# Side-chain swaps in a minibinder against an EthD domain

A phenylalanine projected from a helix in the middle of the site, one turn beyond a pair of glycines and close to a strand bearing proline and leucine. This surface belonged to an EthD domain-containing protein from Chaetothyriales, and the starting design was a 66-residue minibinder with two helices joined by a loop. All structures and binding outcomes here were predicted by computer, and none was measured experimentally.

Target sequence: MEYCQFLQPTMAPIEIHLVDLGVAEKSIPENTPVVMINLIKFKPQTTYPKGSPHSTLSGQEAYLTRYGGAFFQLSASMSSDSEQPTVKPLFLGKPQANLIAEPYGGKDIWDMVGIIWYPNFAAFRKLLESKDYQEQALPHRLASIEEYRLYAATELSL

Starting binder: QELTEEEIKKLLADLDEEYQEFVREYGFDSPGGSAEDDAEFLRALMEFYERFIELHQLLKEQRRRQ

Here is the predicted structure of the unmutated complex.
């Protein structure tokens, strides 16, 4: 029985937040390049908080223009402020098919894959925890994304 | 001679507007795109990113002179 759902479900958007990055950092090799693997499904229309100055767009347009614009500029700014190598998008693509058959593959339908290289996890964390990211980029990520998978990976060595 | 901080900020704003228009005109929201179109889009994105880096480096340098 859907006891809580017999009351009208809240219309507030479900916000996709990250784990505590300081906790996650403890399990990630230090001073090692990381690749952030993103699988993204966009909302049909953005869901900004009431009173937001941002007009409604498709999730994909808002993500690529507003979030992407803020992300590229903040990454460029932080790379210019540090002696570390530049954050680097390695691949942006459109998933075309889930090749794993039912029942194990399911109906995972993703709109975008993004693979972004960072010189280390601390660089990723510094960007995402920065005030500028939280004010200028994060609202657009939260407003545009319906479903999300995000993995930090390091290269396997032989 | 050298660009002021305000001039660099205007160039950044102009570049951001150019980026946003590029994404809209590309039609990324449209169904399907060819692999050649996607590769060209990615190359353009990397060019935008390099231009953002250049302008932010100029901004950092200008601020250090103040």
């Amino acid at each position: 029985m859907e006891y809580c759902q017999f009351l009208q479900p809240t219309m507030a958007p479900i916000e996709i937040h990250l784990v505590d990055l300081g906790v996650a950092e403890k399990s990630i090799p230090e001073n090692t390049p990381v690749v952030m693997i993103n699988l993204i499904k966009f909302k049909p229309q953005t869901t900004y908080p009431k009173g937001s100055p941002h007009s409604t767009l498709s999730g994909q347009e808002a993500y690529l223009t507003r979030y992407g614009g803020a992300f590229f500029q903040l990454s460029a700014s932080m790379s210019s402020d540090s002696e570390q190598p530049t954050v680097k998008p390695l691949f942006l693509g459109k998933p075309q098919a889930n090749l794993i058959a039912e029942p194990y593959g399911g109906k995972d339908i993703w709109d975008m894959v993004g693979i972004i290289w960072y010189p280390n996890f601390a660089a990723f964390r510094k960007l995402l925890e920065s005030k500028d990211y939280q004010e200028q980029a994060l609202p657009h990520r939260l407003a545009s994304i319906e479903e999300y998978r995000l993995y930090a990976a390091t290269e396997l060595s032989l | 001679q050298e660009l002021t901080e305000e001039e660099i900020k205007k160039l950044l704003a102009d570049l951001d507007e150019e980026y946003q228009e590029f994404v809209r005109e590309y039609g990324f929201d449209s169904p399907g795109g060819s692999a050649e179109d996607d590769a060209e889009f990615l190359r353009a994105l990397m060019e935008f990113y390099e231009r953002f880096i250049e302008l932010h480096q100029l901004l950092k340098e200008q601020r250090r002179r103040q």

Each candidate was made from, and compared with, the best design so far, called the template. Swapped residues always belong to the binder, and the partners they touched belong to the target.

Candidate 1. Gln20→Glu + Met46→Phe changed both helices. Gln20, in the first, had rested against the target's Thr65, and Met46, in the second, against Pro89. The candidate ranked better and became the template. Glu20 kept no steady contact, while Phe46 reached Phe72, Pro89 and Leu92, and the binder settled into a different position. The ring plausibly filled this hydrophobic patch better than methionine, although the two swaps were not tested separately.

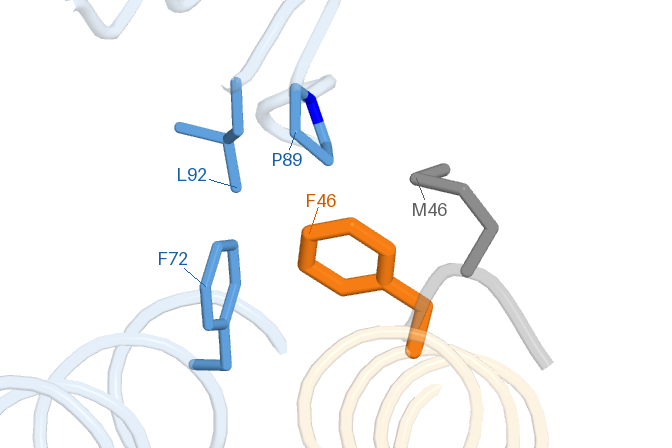
Met46→Phe beside Phe72, Pro89 and Leu92, with the old side chain in gray, the new one in orange and target residues in blue. The close-ups each come from a single predicted structure, whose polar contacts are dashed; some don't hold up in repeat predictions, and the text doesn't count them.

Candidate 2. Asp38→Ile + Phe46→Asp + Tyr49→Val altered the second helix. Asp38 had formed a hydrogen bond with Gln60 and a salt bridge with Lys94, and Phe46 had covered the hydrophobic patch. Tyr49 had lain against Phe72, Ser75 and Ala76, hydrogen-bonding to the Val87 backbone. This was a far poorer predicted binder, with no reliable placement on the target. Losing a charge pair, bringing a carboxylate to a nonpolar surface and shortening position 49 could each have contributed.

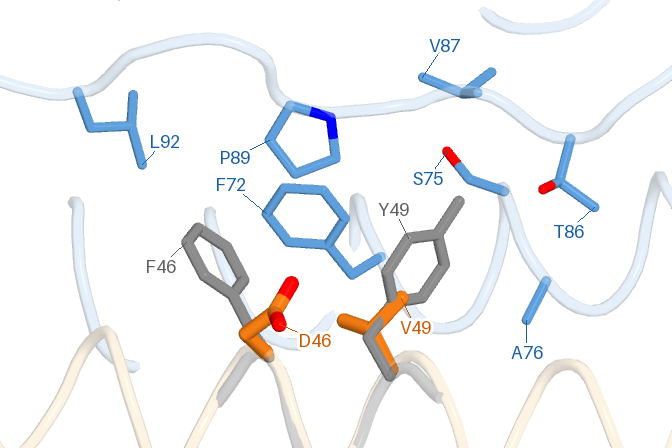
Tyr49→Val and Phe46→Asp, overlaid on the template's pose, near Phe72, Val87, Pro89 and Leu92.

Candidate 3. Phe28→Tyr added a hydroxyl to a loop residue that had nestled against the target's Glu61, Leu64 and Thr65. The candidate ranked far worse, and its docking was uncertain. Perhaps the hydroxyl lacked room or a hydrogen-bonding partner.

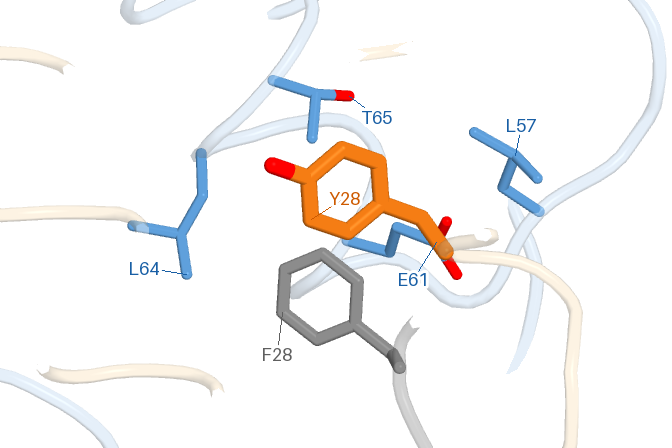
Phe28→Tyr, overlaid on the template's pose, with Glu61, Leu64 and Thr65.

Candidate 4. Tyr49→Leu replaced the side chain that had spanned from the target's Phe72 to the Val87 backbone. The result underperformed the template in silico. Leu49 touched only Phe72, and the binder moved, losing the hydrogen bond from its Gly32 backbone to the target's Gln60. Leucine apparently supplied hydrophobic surface without tyrosine's reach or polar tip.

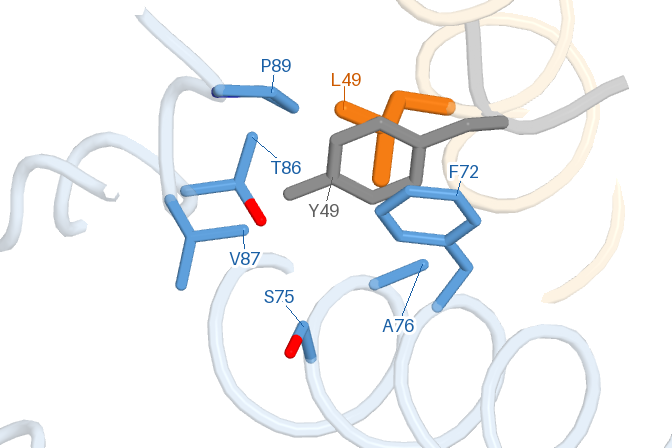
Tyr49→Leu among Phe72, Ser75, Ala76 and Val87.

Candidate 5. Ser34→Tyr + Tyr49→Arg + Lys60→Tyr touched both ends of the interface. Ser34, in the loop, had grazed Lys94, and Tyr49 had lain beside Phe72. Lys60 had met Ser80, hydrogen-bonded to the Ser82 backbone and paired with Glu83. The candidate was expected to be a much weaker binder, and no dependable complex emerged. Arginine may have suited the largely nonpolar surroundings of position 49 poorly, but removing lysine's charge was another possible cause.

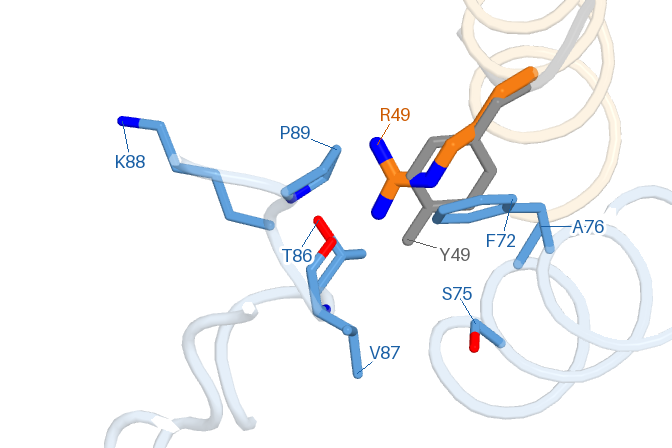
Tyr49→Arg, overlaid on the template's pose, near Phe72, Ala76, Val87 and Lys88.

Candidate 6. Phe46→Tyr + Lys60→Asn changed the ring against the target's Phe72, Pro89 and Leu92, along with the salt-bridge partner of Glu83. The pair ranked far worse and left the binding geometry unresolved. A hydroxyl might have been costly to bury in that patch, and the short, neutral asparagine could not form a salt bridge.

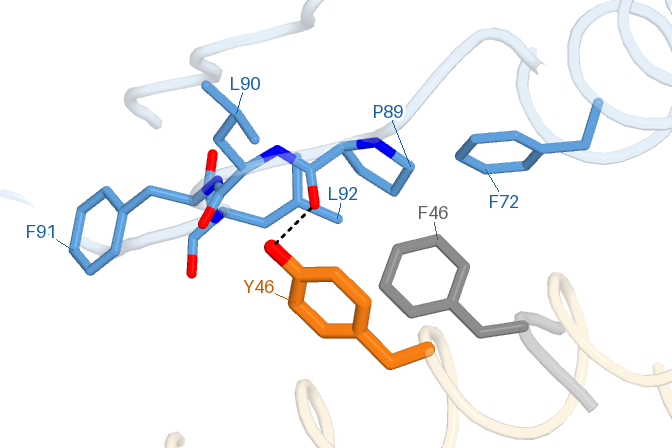
Phe46→Tyr beside Phe72, Pro89, Phe91 and Leu92.

Candidate 7. Val23→Arg + Gly32→His + Ala35→Trp enlarged three residues in and around the loop. Val23 had touched Thr65, the Gly32 backbone had bonded to Gln60, and Ala35 had sat against Lys94. In silico the candidate underperformed severely, without a credible docked arrangement. Crowding was a reasonable explanation, though no single swap could be blamed.

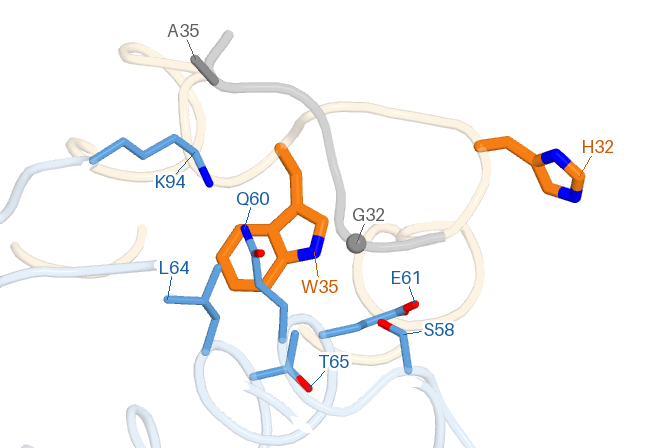
Ala35→Trp and Gly32→His, overlaid on the template's pose, near Gln60, Leu64 and Lys94.

Candidate 8. Tyr49→Met put a flexible chain where the ring had met the target's Phe72, Ser75 and Ala76. It was a far poorer predicted binder and could not be placed with confidence. Like leucine, methionine lacked the flat ring and hydroxyl, although the contacts did not explain why it fared so much worse.

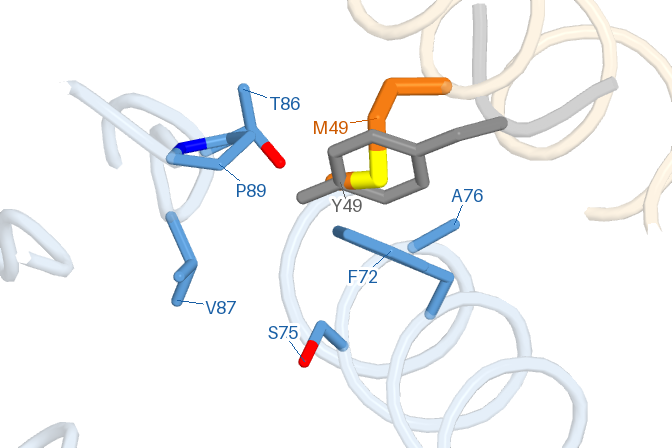
Tyr49→Met with Phe72, Ser75, Ala76 and Val87.

Candidate 9. Asp38→Asn + Phe46→Leu altered the partner of the target's Gln60 and Lys94 and the ring over the hydrophobic patch. The candidate ranked far below the template. In the repositioned complex, Asn38 only brushed Lys94, and Leu46 retained Pro89 but not Phe72 or Leu92. These seemingly mild swaps removed a charge and some nonpolar surface, and either loss may have mattered.

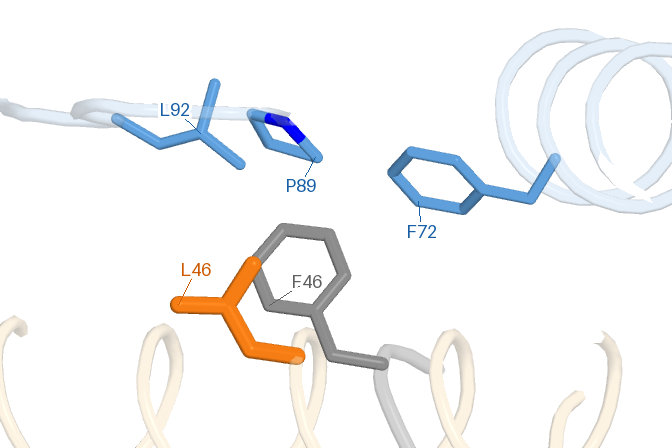
Phe46→Leu facing Phe72, Pro89 and Leu92.

Candidate 10. Phe41→Leu + Arg64→Phe changed widely separated parts of the second helix. Phe41 had leaned on the target's Leu64 and Thr65, while the binder's Arg64 had formed a salt bridge with Glu83. A much weaker binder was expected, and the prediction found no convincing fit. Reduced packing, the missing charge or both could have been responsible.

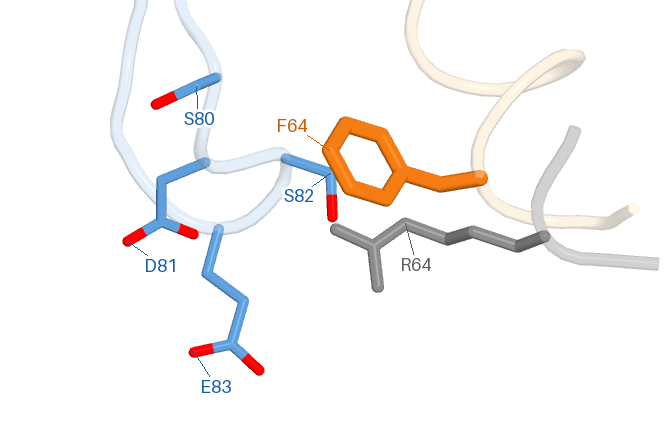
Arg64→Phe near Ser80, Asp81, Ser82 and Glu83.

Candidate 11. Tyr49→Gln placed an amide where tyrosine had combined ring contacts with a hydrogen bond to the target's Val87 backbone. It underperformed by a wide margin in silico. Gln49 kept that bond and still touched Phe72, but lost Ser75 and Ala76 as the binder shifted. The hydrogen bond alone thus seemed insufficient, suggesting that the ring's breadth also counted.

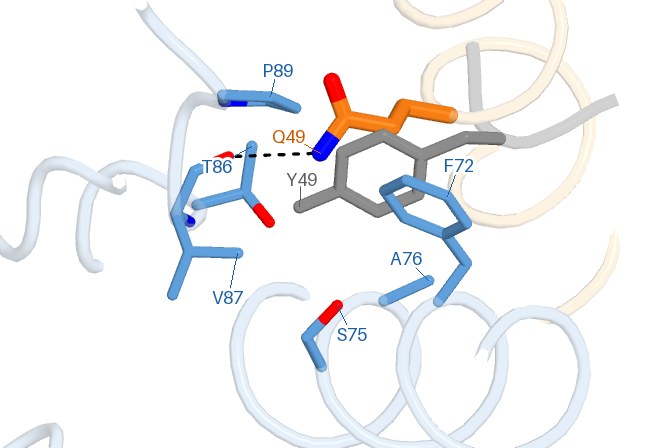
Tyr49→Gln among Phe72, Ser75, Ala76 and Val87.

Candidate 12. His56→Tyr changed a second-helix residue that had rested on the target's Ala76 and Ser77. This was a better predicted binder, and it became the template. Tyr56 preserved both contacts and extended to Ser80. Such small target side chains probably left room for a larger ring to cover more surface.

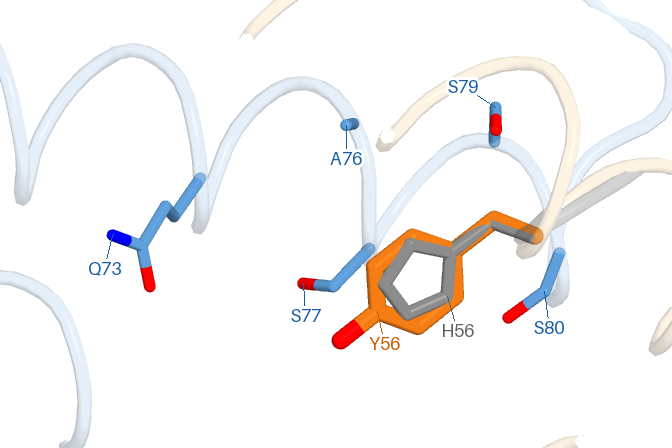
His56→Tyr beside Ala76, Ser77 and Ser80.

Candidate 13. Leu45→Met + Phe46→His changed adjacent residues. Leu45 had lain over the target's Gly68 and Phe72, and Phe46 over Phe72, Pro89 and Leu92. The candidate ranked far worse. Met45 maintained leucine's contacts, whereas His46 merely skimmed Pro89. This pointed to the smaller, more polar histidine as the likelier cause, without proving it.

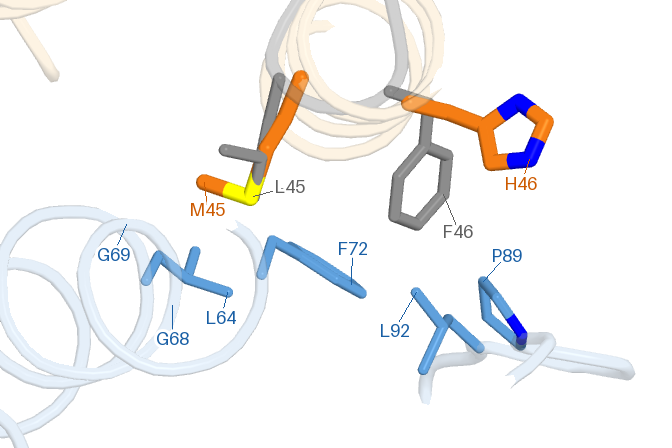
Leu45→Met and Phe46→His near Gly68, Phe72, Pro89 and Leu92.

Candidate 14. Gln1→His + Leu12→Ile + Ser30→Gly altered the N-terminus, first helix and loop, at positions with no lasting target contact. The candidate outperformed the template in silico and replaced it. None of the new residues engaged the target steadily either, so contacts did not explain the gain.

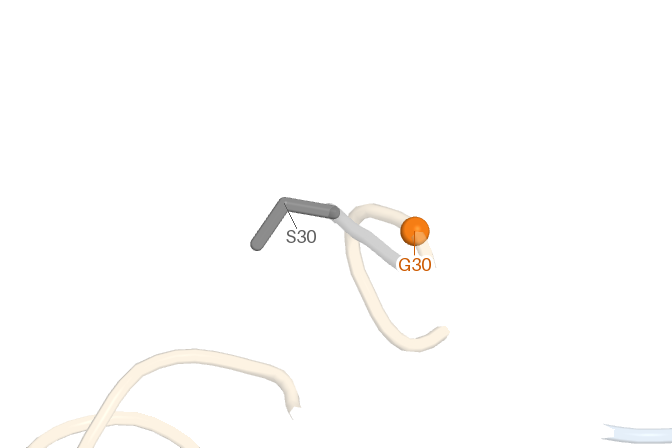
Ser30→Gly, with no target residue near enough to be drawn.

Candidate 15. Phe22→Tyr + Tyr26→Asn + Leu42→Ala changed two first-helix residues without steady target contacts, and a leucine that had touched the target's Leu64 and Leu92. The result was expected to be a weaker binder. Tyr22 and Ala42 made no persistent contact, and Asn26 only grazed Glu61. The binder also moved, breaking its Asp38 hydrogen bond to Gln60. A gap at position 42 was a plausible cause, although the other swaps might have disturbed the binder's own packing.

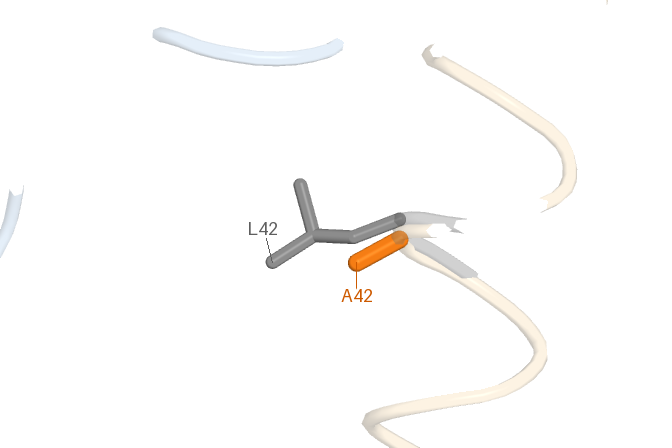
Leu42→Ala, with the old binder overlaid on the new pose and no target residue near enough to be drawn.

Candidate 16. Phe41→Leu, this time alone, replaced the ring against the target's Leu64 and Thr65. It was a far poorer predicted binder. Leu41 touched the same residues, but contacts were rearranged nearby: the binder's Ala35 lost Lys94, Asp38 lost Leu64 and Leu45 lost Gly68. Phenylalanine's bulk may have held these neighbors in place.

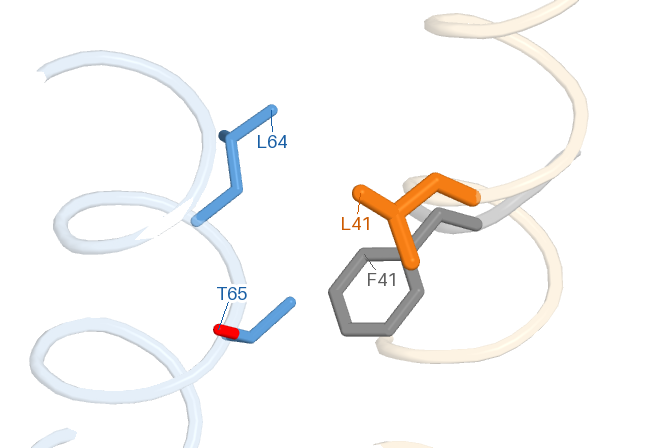
Phe41→Leu against Leu64 and Thr65.

The best design overall was candidate 14, carrying Gln1→His + Leu12→Ile + Gln20→Glu + Ser30→Gly + Met46→Phe + His56→Tyr. It ranked far better than the starting design, and its interface was predicted with confidence.

Final binder: HELTEEEIKKLIADLDEEYEEFVREYGFDGPGGSAEDDAEFLRALFEFYERFIELYQLLKEQRRRQ

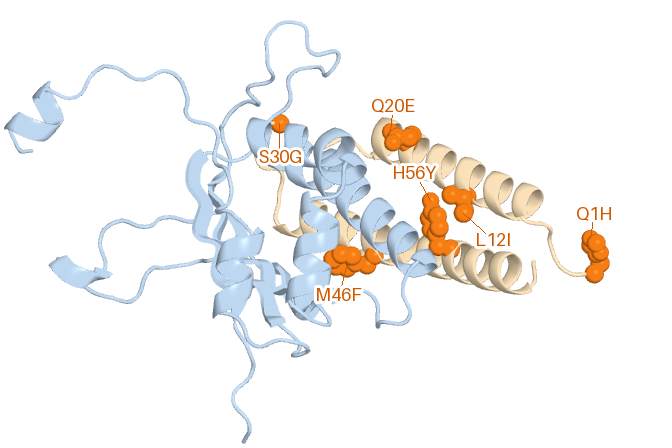
The final complex, with the target in pale blue, the binder in pale orange and side chains differing from the start as orange spheres.

The predictions favored a binder that laid aromatic rings along the target's helical face. Single swaps gave the clearest evidence, supporting phenylalanine at binder positions 28 and 41 against Leu64 and Thr65, tyrosine at 49 between Phe72 and the Val87 backbone, and tyrosine at 56 over Ala76, Ser77 and Ser80. Combined swaps suggested, less firmly, phenylalanine at 46 for the Phe72, Pro89 and Leu92 patch, and leucine at 42 beside it. They were also consistent with keeping complementary charges at the edges, with the binder's Asp38 facing Lys94 and its Lys60 facing Glu83. The predictions disfavored a hydroxyl at 28, leucine at 41 and nonaromatic replacements at 49, and more tentatively, smaller or more polar residues at 46 and added bulk around the loop.